# Reading an Interface: A Three-Helix Binder on a MarR-Type Domain

## The surface the binder covers

The target is an HTH marR-type domain-containing protein from Betaproteobacteria, a member of a family best known for DNA-binding transcription regulators. The patch covered here is strongly basic, with Arg11, Arg31, Arg40, Arg74 and Arg78 around it. Between these charges lie greasy residues, including Leu10, Leu19, Val20, Ala26 and Leu27, plus the polar Asn23 and the aromatic Trp71.

Target sequence: MKRSSDPRLLRGLLSHRVLVLSNTLALAASRYYPRRFGVRLPEWRVIDALHAGRGISANQISQWLRTDKAWVGRSVERLIAAGYVRRRPDPEHGRRLLLSLTAKGERVHAVIAVAARRRHDNLLDALSEAEREALERALGKLQARAAAMLADSDLGFGKRR

The binder is a 78-residue minibinder. Its helix 1 lies near target Arg11, while its long helix 3 runs across most of the patch, from Arg40 to Leu10.

Starting binder sequence: MELERLAEEVLDAIESGDVEERERALRDFKDEYERNRDGPNGDEVEDIFYIQRSEIEHIVILSGSIELYRLFRKIINS

Predicted complex (target, then binder):
Amino acid sequence: MKRSSDPRLLRGLLSHRVLVLSNTLALAASRYYPRRFGVRLPEWRVIDALHAGRGISANQISQWLRTDKAWVGRSVERLIAAGYVRRRPDPEHGRRLLLSLTAKGERVHAVIAVAARRRHDNLLDALSEAEREALERALGKLQARAAAMLADSDLGFGKRR
Amino acid sequence: MELERLAEEVLDAIESGDVEERERALRDFKDEYERNRDGPNGDEVEDIFYIQRSEIEHIVILSGSIELYRLFRKIINS
Repeated sequence: MKRSSDPRLLRGLLSHRVLVLSNTLALAASRYYPRRFGVRLPEWRVIDALHAGRGISANQISQWLRTDKAWVGRSVERLIAAGYVRRRPDPEHGRRLLLSLTAKGERVHAVIAVAARRRHDNLLDALSEAEREALERALGKLQARAAAMLADSDLGFGKRR
Repeated sequence: MELERLAEEVLDAIESGDVEERERALRDFKDEYERNRDGPNGDEVEDIFYIQRSEIEHIVILSGSIELYRLFRKIINS
């Protein structure tokens, strides 16, 4: 393999740059949320996922967040021990356990959600209103294209068309 | 932080290194996590490890290399 004269080839792709932006925000959040709320970032992501959904399994949370199953699983156990999350048998799948927020979990979600919204607004202050609108449209188009690529293996492998 | 620096070295090795350089970089990254995960900052170390792991995995997937993916799984998931 030729040594790349541009070692940035893969890291310069938009898909990777979007991931790096997301992870930079996650690194900042991973220091902010524990200090402020006693809740680690992956725990907050679980709480937020359970607030948005009805009783769902840890595997479903991992799939929704596209996050490592072991990291999610440890987060769920910590949240149960802290009283934020409860586990109940799935009435339709007797061996599967469903997760939901307790009343304490709903209350902590409400508090953290305010901070999460403020951090989101602070990030967007870097953009003009026109830039925000253009970005939203572009992200929507790219997500639709990526979903089509996922559904059709010929779009994503080895060639551009 | 050292874990973040080592993750960057993995990304550099994937894009420009040979197999041995990639393997060494992945091992160095994993070993730093293992050395610190039970220490006083273990919770932060764990969160940074999984965040950085996701960046590395993304590049591995983008590369299309089954051999690189197997190496990543062998070392990082060990």

Nothing here was measured at the bench: the structures and the effects on binding are all computational predictions. Every mutation below is in the binder, and each design is compared with the running best, which at first is the starting binder.

## Helix 3 and its neighbour, helix 1

Estimate whether Tyr50His + Leu62Ser improves, impairs or maintains predicted binding. Both residues sit on helix 3. Tyr50 packs against target Asp68 and Trp71 and hydrogen-bonds to Arg74; Leu62 lightly touches Leu10, Leu13, Ser15 and His16.

Result: Likely impairs, and the starting binder stays the running best. The model cannot place the variant with confidence, so no new contacts can be read. One inference is that small, polar serine suits the greasy spot less well than leucine, but the two mutations cannot be separated.

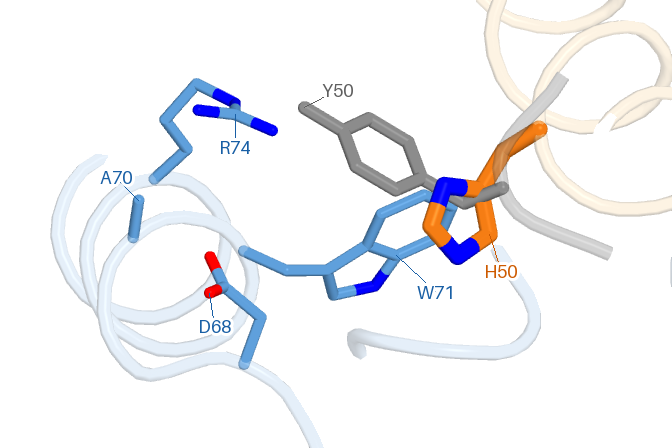
Tyr50His in close-up, with the old side chain gray, the new one orange and target residues Asp68, Ala70, Trp71 and Arg74 blue. Only one of the repeated predictions is pictured each time, with dashes for its possible hydrogen bonds; the discussion ignores those that don't recur across predictions.

Is it correct to say that the Leu11Lys + Ile59Leu variant outperforms the running best in predicted binding? Leu11, on helix 1, packs on target Arg11. Ile59, on helix 3, packs on target Leu10, Arg11 and His16.

Result: Correct; it is predicted to outperform it, and becomes the running best. Both new side chains keep the old contacts. Elsewhere, Glu55 gains a hydrogen bond to target Asn23, while Asp47 loses one to Trp71. These mixed changes do not explain the gain, and lysine beside an arginine is not an obvious match.

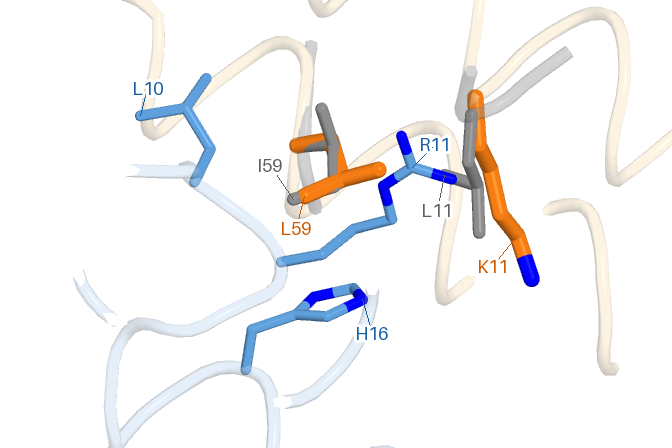
Leu11Lys and Ile59Leu beside target residues Leu10, Arg11 and His16.

Does Glu55Gln + Leu59Glu weaken predicted binding? On helix 3, Glu55 packs on target Leu19 and Val20 and hydrogen-bonds to Asn23. Leu59 packs on Leu10, Arg11 and His16.

Result: Yes, it is predicted to, and the running best stands. Gln55 keeps the hydrogen bond to Asn23, but Glu59 retains only His16. A charged side chain probably fits poorly where leucine met a largely greasy surface, though the pair was tested together.

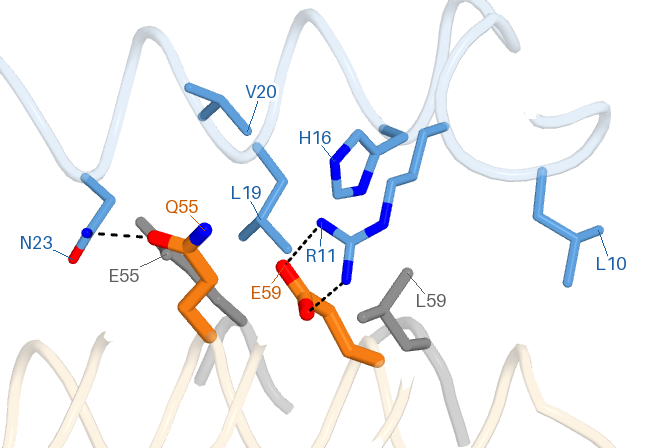
Glu55Gln and Leu59Glu near target residues Leu10, Arg11, His16, Leu19, Val20 and Asn23.

## Around target Arg11, Arg31 and Leu27

Which direction does the predicted affinity move with Lys11Leu + Glu15Met + Glu44Asp? On helix 1, Lys11 packs on target Arg11, while Glu15 forms a salt bridge with it, hydrogen-bonds to the backbone of Leu10 and Arg11, and packs on Leu9 and Leu10. Glu44, on helix 3, forms a salt bridge with Arg31.

Result: Downward, by prediction; the running best is kept. Leu11 only grazes Arg11, Met15 packs on Pro7 and Arg11, and Asp44 has no steady contact. Methionine carries no charge, so it cannot replace the salt bridge, a plausible part of the loss.

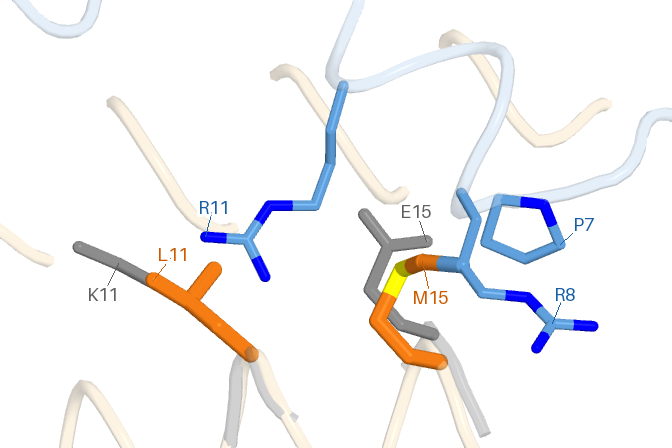
Lys11Leu and Glu15Met near target residues Pro7, Arg8 and Arg11, with the old binder laid onto the new pose.

What happens to predicted binding when the binder carries Gln52Arg? Gln52 is on helix 3 and has no steady contact with the target.

Result: Binding probably improves, and this design becomes the running best. Arg52 makes only slight contact with target Leu27. Meanwhile Lys11 gains a backbone hydrogen bond to target Arg11 and a hydrogen bond to His16. The mutation acts alone, so the predicted gain belongs to it, but its own contacts hardly explain why.

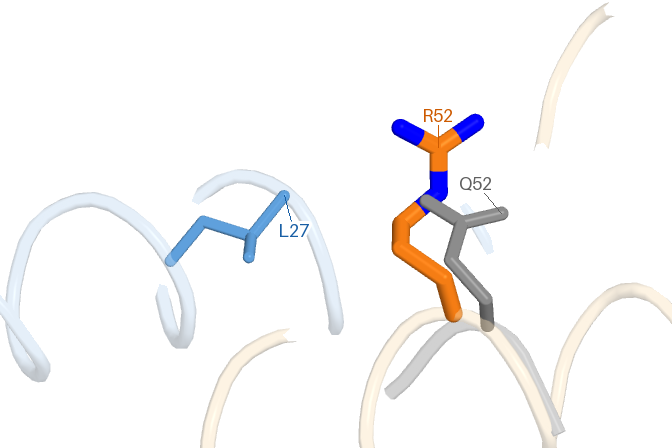
Gln52Arg beside target residue Leu27.

What consequence does Leu26Met have for predicted binding? Leu26 lies on helix 2, without a steady target contact.

Result: None; binding is predicted to be about unchanged, and the running best is retained. Met26 also makes no steady contact, which fits a swap between two greasy residues away from the interface.

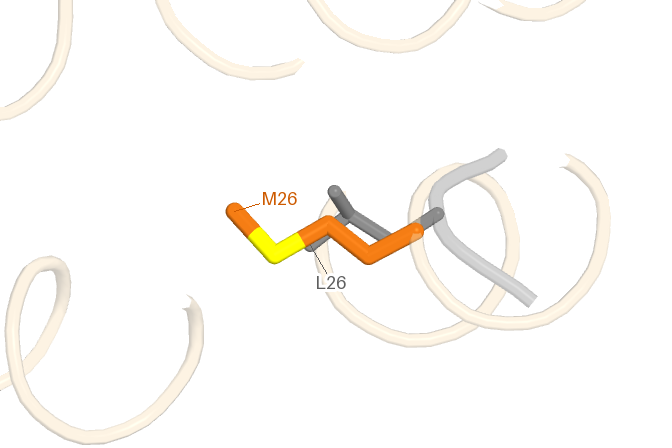
Leu26Met on helix 2, with no target residue close enough to be drawn.

## From the Leu10 pocket to Trp71

Estimate whether Glu15Met + Leu62Lys improves, impairs or maintains predicted binding. Glu15 holds target Arg11 by a salt bridge, hydrogen-bonds to the backbone of Leu10 and Arg11, and packs on Leu9. Leu62, near the end of helix 3, packs on Leu10 and Leu13.

Result: Likely impairs, by a large margin, so the running best remains. Met15 still packs on Leu10 and Arg11, and Lys62 still packs on both leucines. The likely problem is charge: a negative partner for Arg11 is gone, and a positive group now sits on a greasy spot. The pair does not show which matters more.

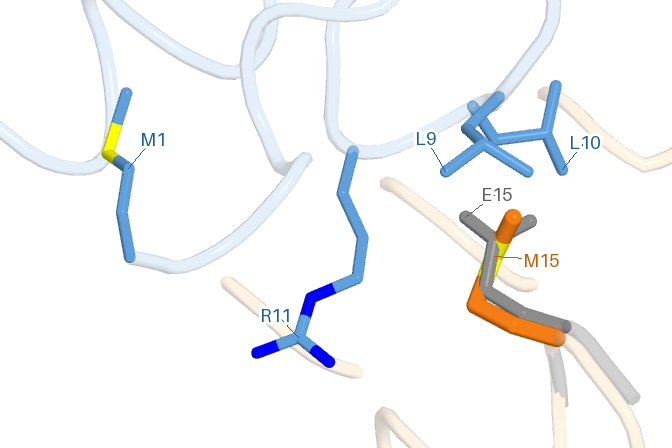
Glu15Met near target residues Met1, Leu9, Leu10 and Arg11.

Is it correct to say that Lys11Phe + Ile48Val + Tyr50Arg outperforms the running best in predicted binding? Lys11 makes a backbone hydrogen bond to target Arg11 and a hydrogen bond to His16. On helix 3, Ile48 packs on Leu27, and Tyr50 on Asp68 and Trp71.

Result: Incorrect; it is predicted to fall far behind, and the running best holds. Phe11 packs on Arg11 and Val48 keeps Leu27, but Arg50 has no steady contact. Glu46 also loses its salt bridge with Arg40 and its packing on Trp71. Adding positive charge to a basic patch may contribute, though three mutations share the result.

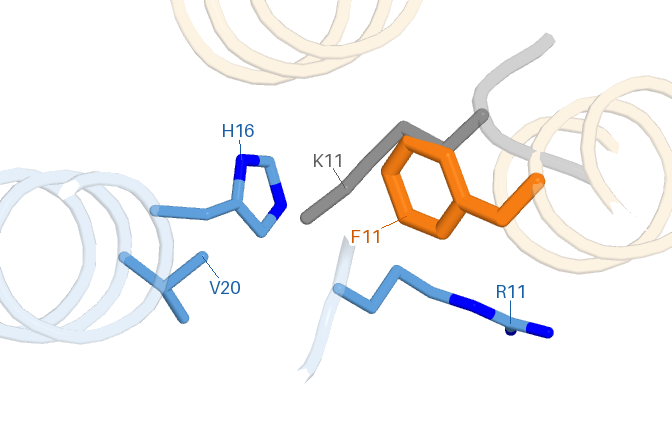
Lys11Phe beside target residues Arg11, His16 and Val20.

Does Glu55Met weaken predicted binding? Glu55, midway along helix 3, packs on target Val20 and Asn23 and hydrogen-bonds to Asn23.

Result: Yes, it is predicted to, and strongly; the running best is unchanged. Met55 packs on Asn23 alone. Its greasy side chain cannot replace glutamate's hydrogen bond, which probably matters here. Links from Lys11 and Asp12 to target Arg11 also disappear.

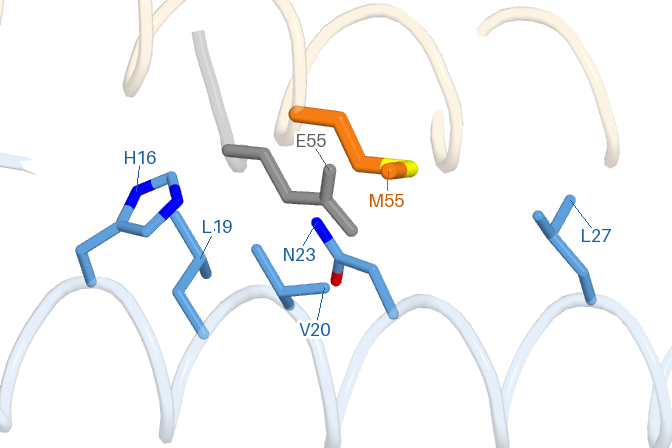
Glu55Met near target residues His16, Leu19, Val20, Asn23 and Leu27.

Which direction does the predicted affinity move with Ile48Met + Glu55Pro + Ser63Tyr? All three sites are on helix 3. Ile48 packs on target Leu27, Glu55 packs on Val20 and Asn23 and hydrogen-bonds to Asn23, and Ser63 lightly touches Leu10.

Result: Sharply downward, by prediction, so the running best stays. The variant's position on the target is too uncertain to give new contacts. Proline commonly disrupts the middle of a helix, a likely contributor, but the other two mutations cannot be cleared.

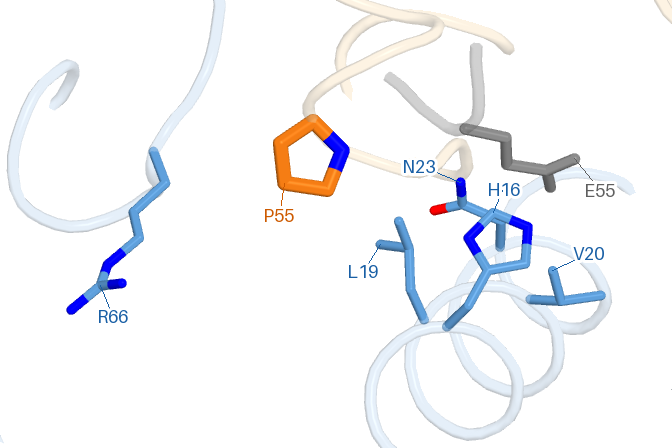
Glu55Pro near target residues His16, Leu19, Val20, Asn23 and Arg66, with the variant laid onto the earlier design's pose.

## The Leu10, Arg11 and His16 corner

What happens to predicted binding when the binder carries Glu9Ala + Lys11Leu + Tyr33Phe? Glu9, on helix 1, and Tyr33, on helix 2, have no steady target contact. Lys11 makes a backbone hydrogen bond to target Arg11 and a hydrogen bond to His16.

Result: Binding probably deteriorates, and the running best is kept. Ala9 and Phe33 remain without contacts, while Leu11 packs on Arg11. Leucine's side chain is nonpolar, which may suit this polar spot less well, but the combination leaves the cause open.

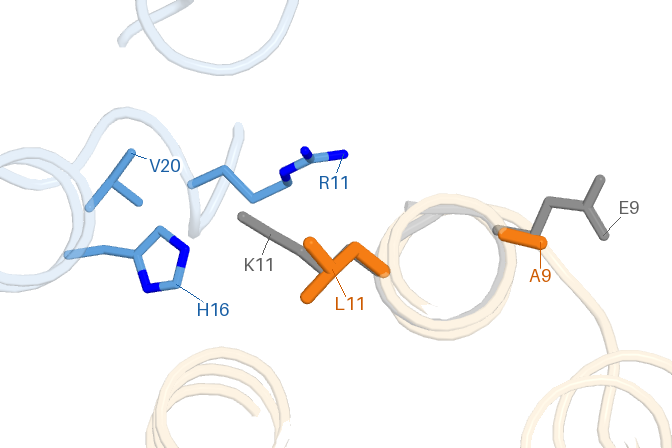
Glu9Ala and Lys11Leu near target residues Arg11, His16 and Val20.

What consequence does Glu4Asp + Glu44Gln + Leu59Phe have for predicted binding? Glu4 on helix 1 and Glu44 on helix 3 both form salt bridges with target Arg31; Glu4 also packs on Leu27. Leu59 packs on Leu10, Arg11 and His16.

Result: Binding is predicted to become weaker, and the running best survives. Asp4 lightly touches Leu27, Gln44 lightly touches Arg31, and Phe59 keeps all three of leucine's partners. Losing both salt bridges to Arg31 is a reasonable suspect, although the bulkier Phe59 may also play a part.

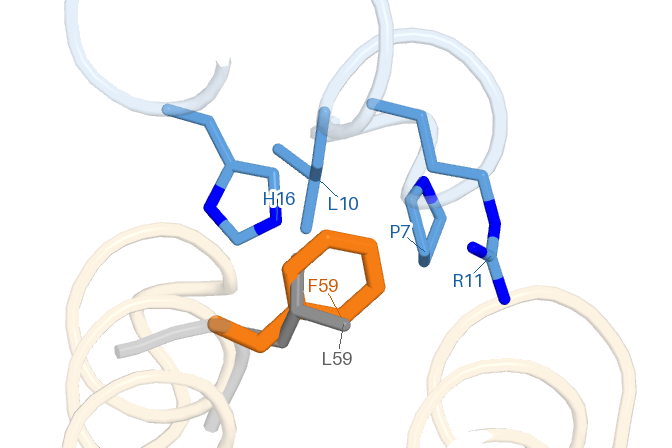
Leu59Phe beside target residues Pro7, Leu10, Arg11 and His16.

Estimate whether Lys11Leu + Leu59Ile improves, impairs or maintains predicted binding. Lys11 bonds to target Arg11 through its backbone and also hydrogen-bonds to His16; Leu59 packs on Leu10, Arg11 and His16. The pair restores the starting residues at both positions.

Result: Likely impairs, and by a wide margin; the running best keeps its place. Leu11 packs on Arg11, and Ile59 keeps leucine's contacts. Glu15 loses its hydrogen bonds to the target backbone, and Glu55 loses its bond to Asn23. This agrees with the earlier gain from the reverse pair, but still does not separate the two positions.

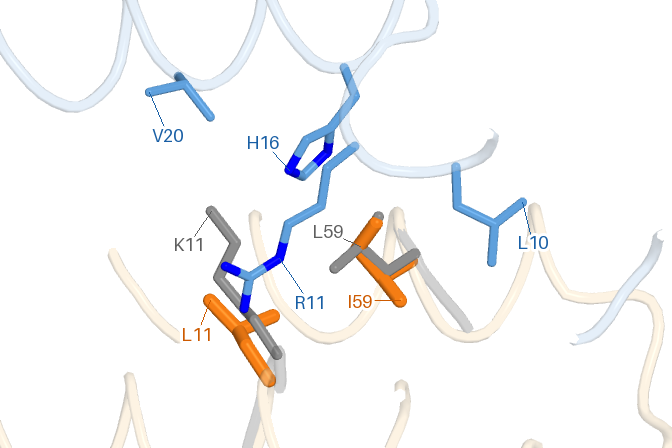
Lys11Leu and Leu59Ile near target residues Leu10, Arg11, His16 and Val20.

Is it correct to say that Leu62Phe outperforms the running best in predicted binding? Leu62 packs on target Leu10 and Leu13.

Result: Incorrect; it is predicted to do far worse, and the running best stands. Phe62 touches Leu10, Leu13 and Ser15 only lightly, and Glu15 loses its salt bridge with Arg11. The larger aromatic ring probably fits this site less well than leucine.

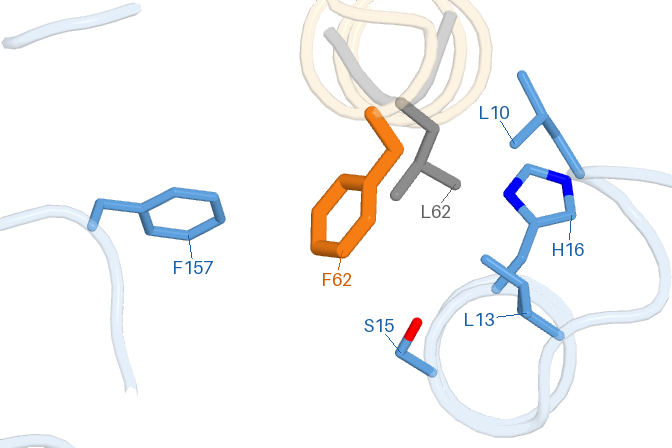
Leu62Phe near target residues Leu10, Leu13, Ser15, His16 and Phe157.

## The Arg31, Asp68 and Trp71 side

Does Ser16Thr + Tyr33Phe + Glu44Leu weaken predicted binding? Ser16 on helix 1 and Tyr33 on helix 2 have no steady target contact. Glu44 forms a salt bridge with target Arg31.

Result: No, it is predicted to strengthen it, and this design becomes the running best. Thr16 and Phe33 still make no steady contact, while Leu44 packs on Ser30 and Arg31. Leucine may gain from nonpolar packing what it gives up in charge, but the three mutations share the credit.

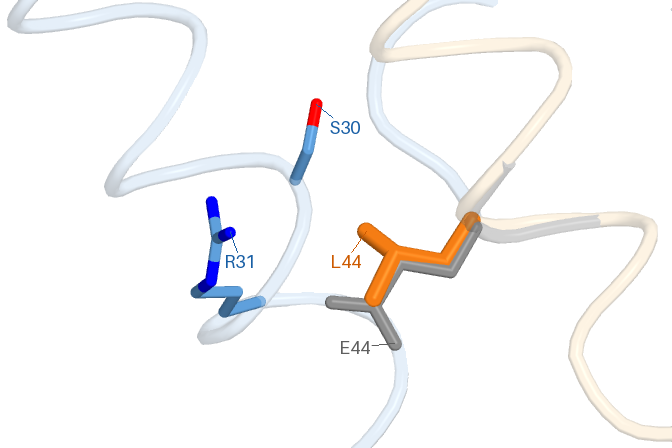
Glu44Leu beside target residues Ser30 and Arg31.

Which direction does the predicted affinity move with Arg53Lys? Arg53, on helix 3, forms a salt bridge with target Asp68.

Result: Nowhere; it is predicted to stay about level, and the running best is retained. Lys53 forms the same salt bridge, consistent with positive charge being the feature that counts.

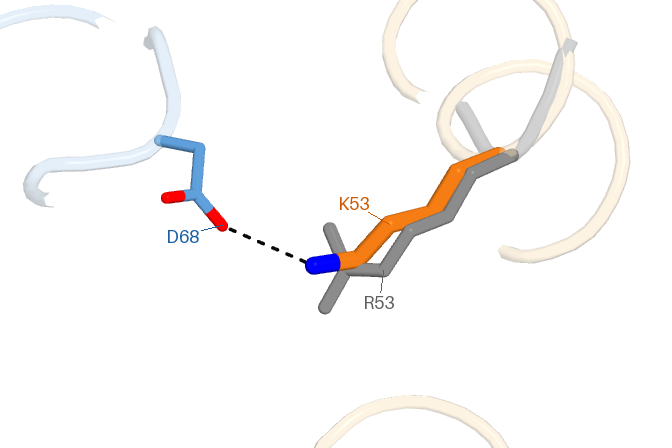
Arg53Lys beside target residue Asp68.

What happens to predicted binding when the binder carries Met1Trp + Glu46Met + Asp47Trp? Met1, in the leading loop, brushes target Arg31. On helix 3, Glu46 forms salt bridges with Arg40 and Arg74 and packs on Trp71. Asp47 forms a salt bridge with Arg40, packs on Pro42 and Trp71, and hydrogen-bonds to Trp71.

Result: Binding probably deteriorates badly, and the running best is unchanged. Trp1 packs on Arg31, Met46 on Trp71, and Trp47 on Ser30, Leu41, Arg45 and Trp71. Despite that packing, two acids facing the basic patch are gone, a likely but unseparated cause.

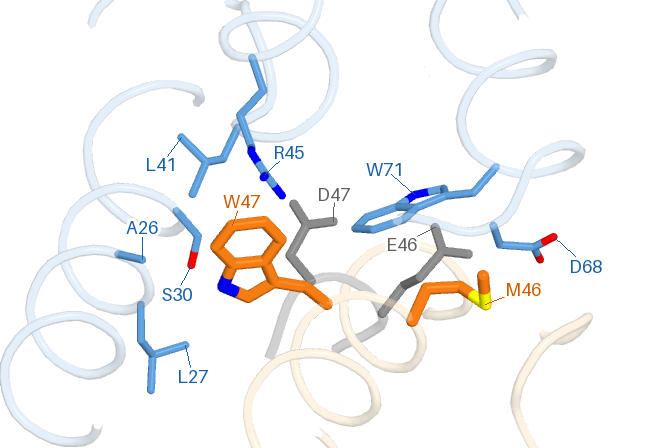
Glu46Met and Asp47Trp near target residues Ala26, Leu27, Ser30, Leu41, Arg45, Asp68 and Trp71.

## Beside Asn23, and along helix 2

What consequence does Glu55Phe have for predicted binding? Glu55 packs on target Val20 and Asn23 and hydrogen-bonds to Asn23.

Result: Binding is predicted to become much weaker, so the running best remains. Phe55 packs on His16, Leu19 and Val20 but loses Asn23. More greasy contact apparently does not make up for the missing polar one.

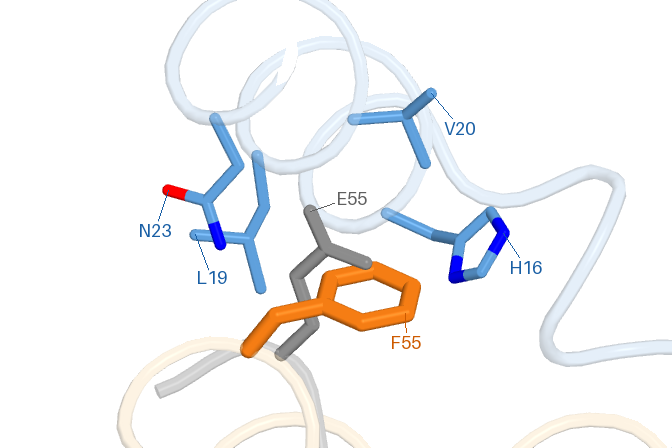
Glu55Phe near target residues His16, Leu19, Val20 and Asn23.

Estimate whether Glu32Tyr improves, impairs or maintains predicted binding. Glu32 is on helix 2, with no steady target contact.

Result: Likely maintains, at about the same level, and the running best is kept. Tyr32 also makes no steady contact, which fits a position outside the interface.

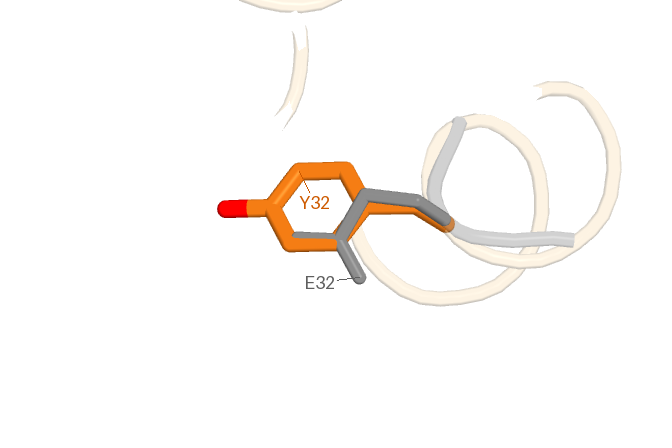
Glu32Tyr on helix 2, with no target residue close enough to be drawn.

## The finished interface

The overall best is the design that introduced Ser16Thr + Tyr33Phe + Glu44Leu, on top of Leu11Lys, Ile59Leu and Gln52Arg. It is predicted to bind far better than the starting binder.

Final binder sequence: MELERLAEEVKDAIETGDVEERERALRDFKDEFERNRDGPNGDLVEDIFYIRRSEIEHLVILSGSIELYRLFRKIINS

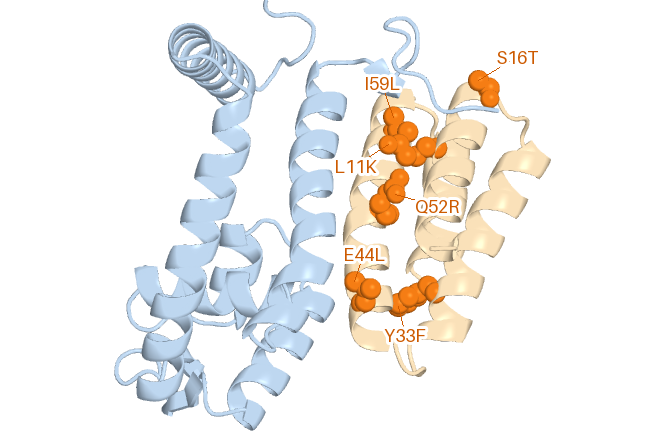
The whole final complex, with the target pale blue, the binder pale orange and the side chains that differ from the start shown as orange spheres.

## What this target wants from a binder

The predictions favor acids facing the target's arginines. Glu15 and Asp12 meet Arg11, Glu4 meets Arg31, and Asp43, Glu46 and Asp47 meet the Arg40 side. Designs that lost Glu15, or Glu46 and Asp47 together, fared worse, though always in combinations. Position 44 is an exception to the acid rule: leucine appears in a favored design, while aspartate and glutamine appear only in weaker ones.

Glu55 has the clearest support. Methionine and phenylalanine, each tested alone, are predicted to be much worse, so a polar partner for Asn23 looks valuable. Glutamine kept that bond but came with Leu59Glu, so its own effect is unknown.

Near Leu10 and Leu13, position 62 favors leucine; phenylalanine alone is strongly disfavored, and serine and lysine appear only in losing combinations. Position 59 also favors leucine over isoleucine, phenylalanine and glutamate, with the doubt that each came with other changes. Lysine at 11 is favored over leucine and phenylalanine under the same caution.

Tyr50 beside Trp71 and Ile48 on Leu27 are best kept, since their replacements occur only in weaker combinations. Arg52 helps by itself for reasons the contacts leave unclear, and position 53 accepts either positive residue opposite Asp68. Positions 26 and 32, away from the target, tolerated the single changes tried. Above all, the predictions advise against trading a matched polar contact for greasy bulk, or adding positive charge to this already basic surface without an acidic partner in reach.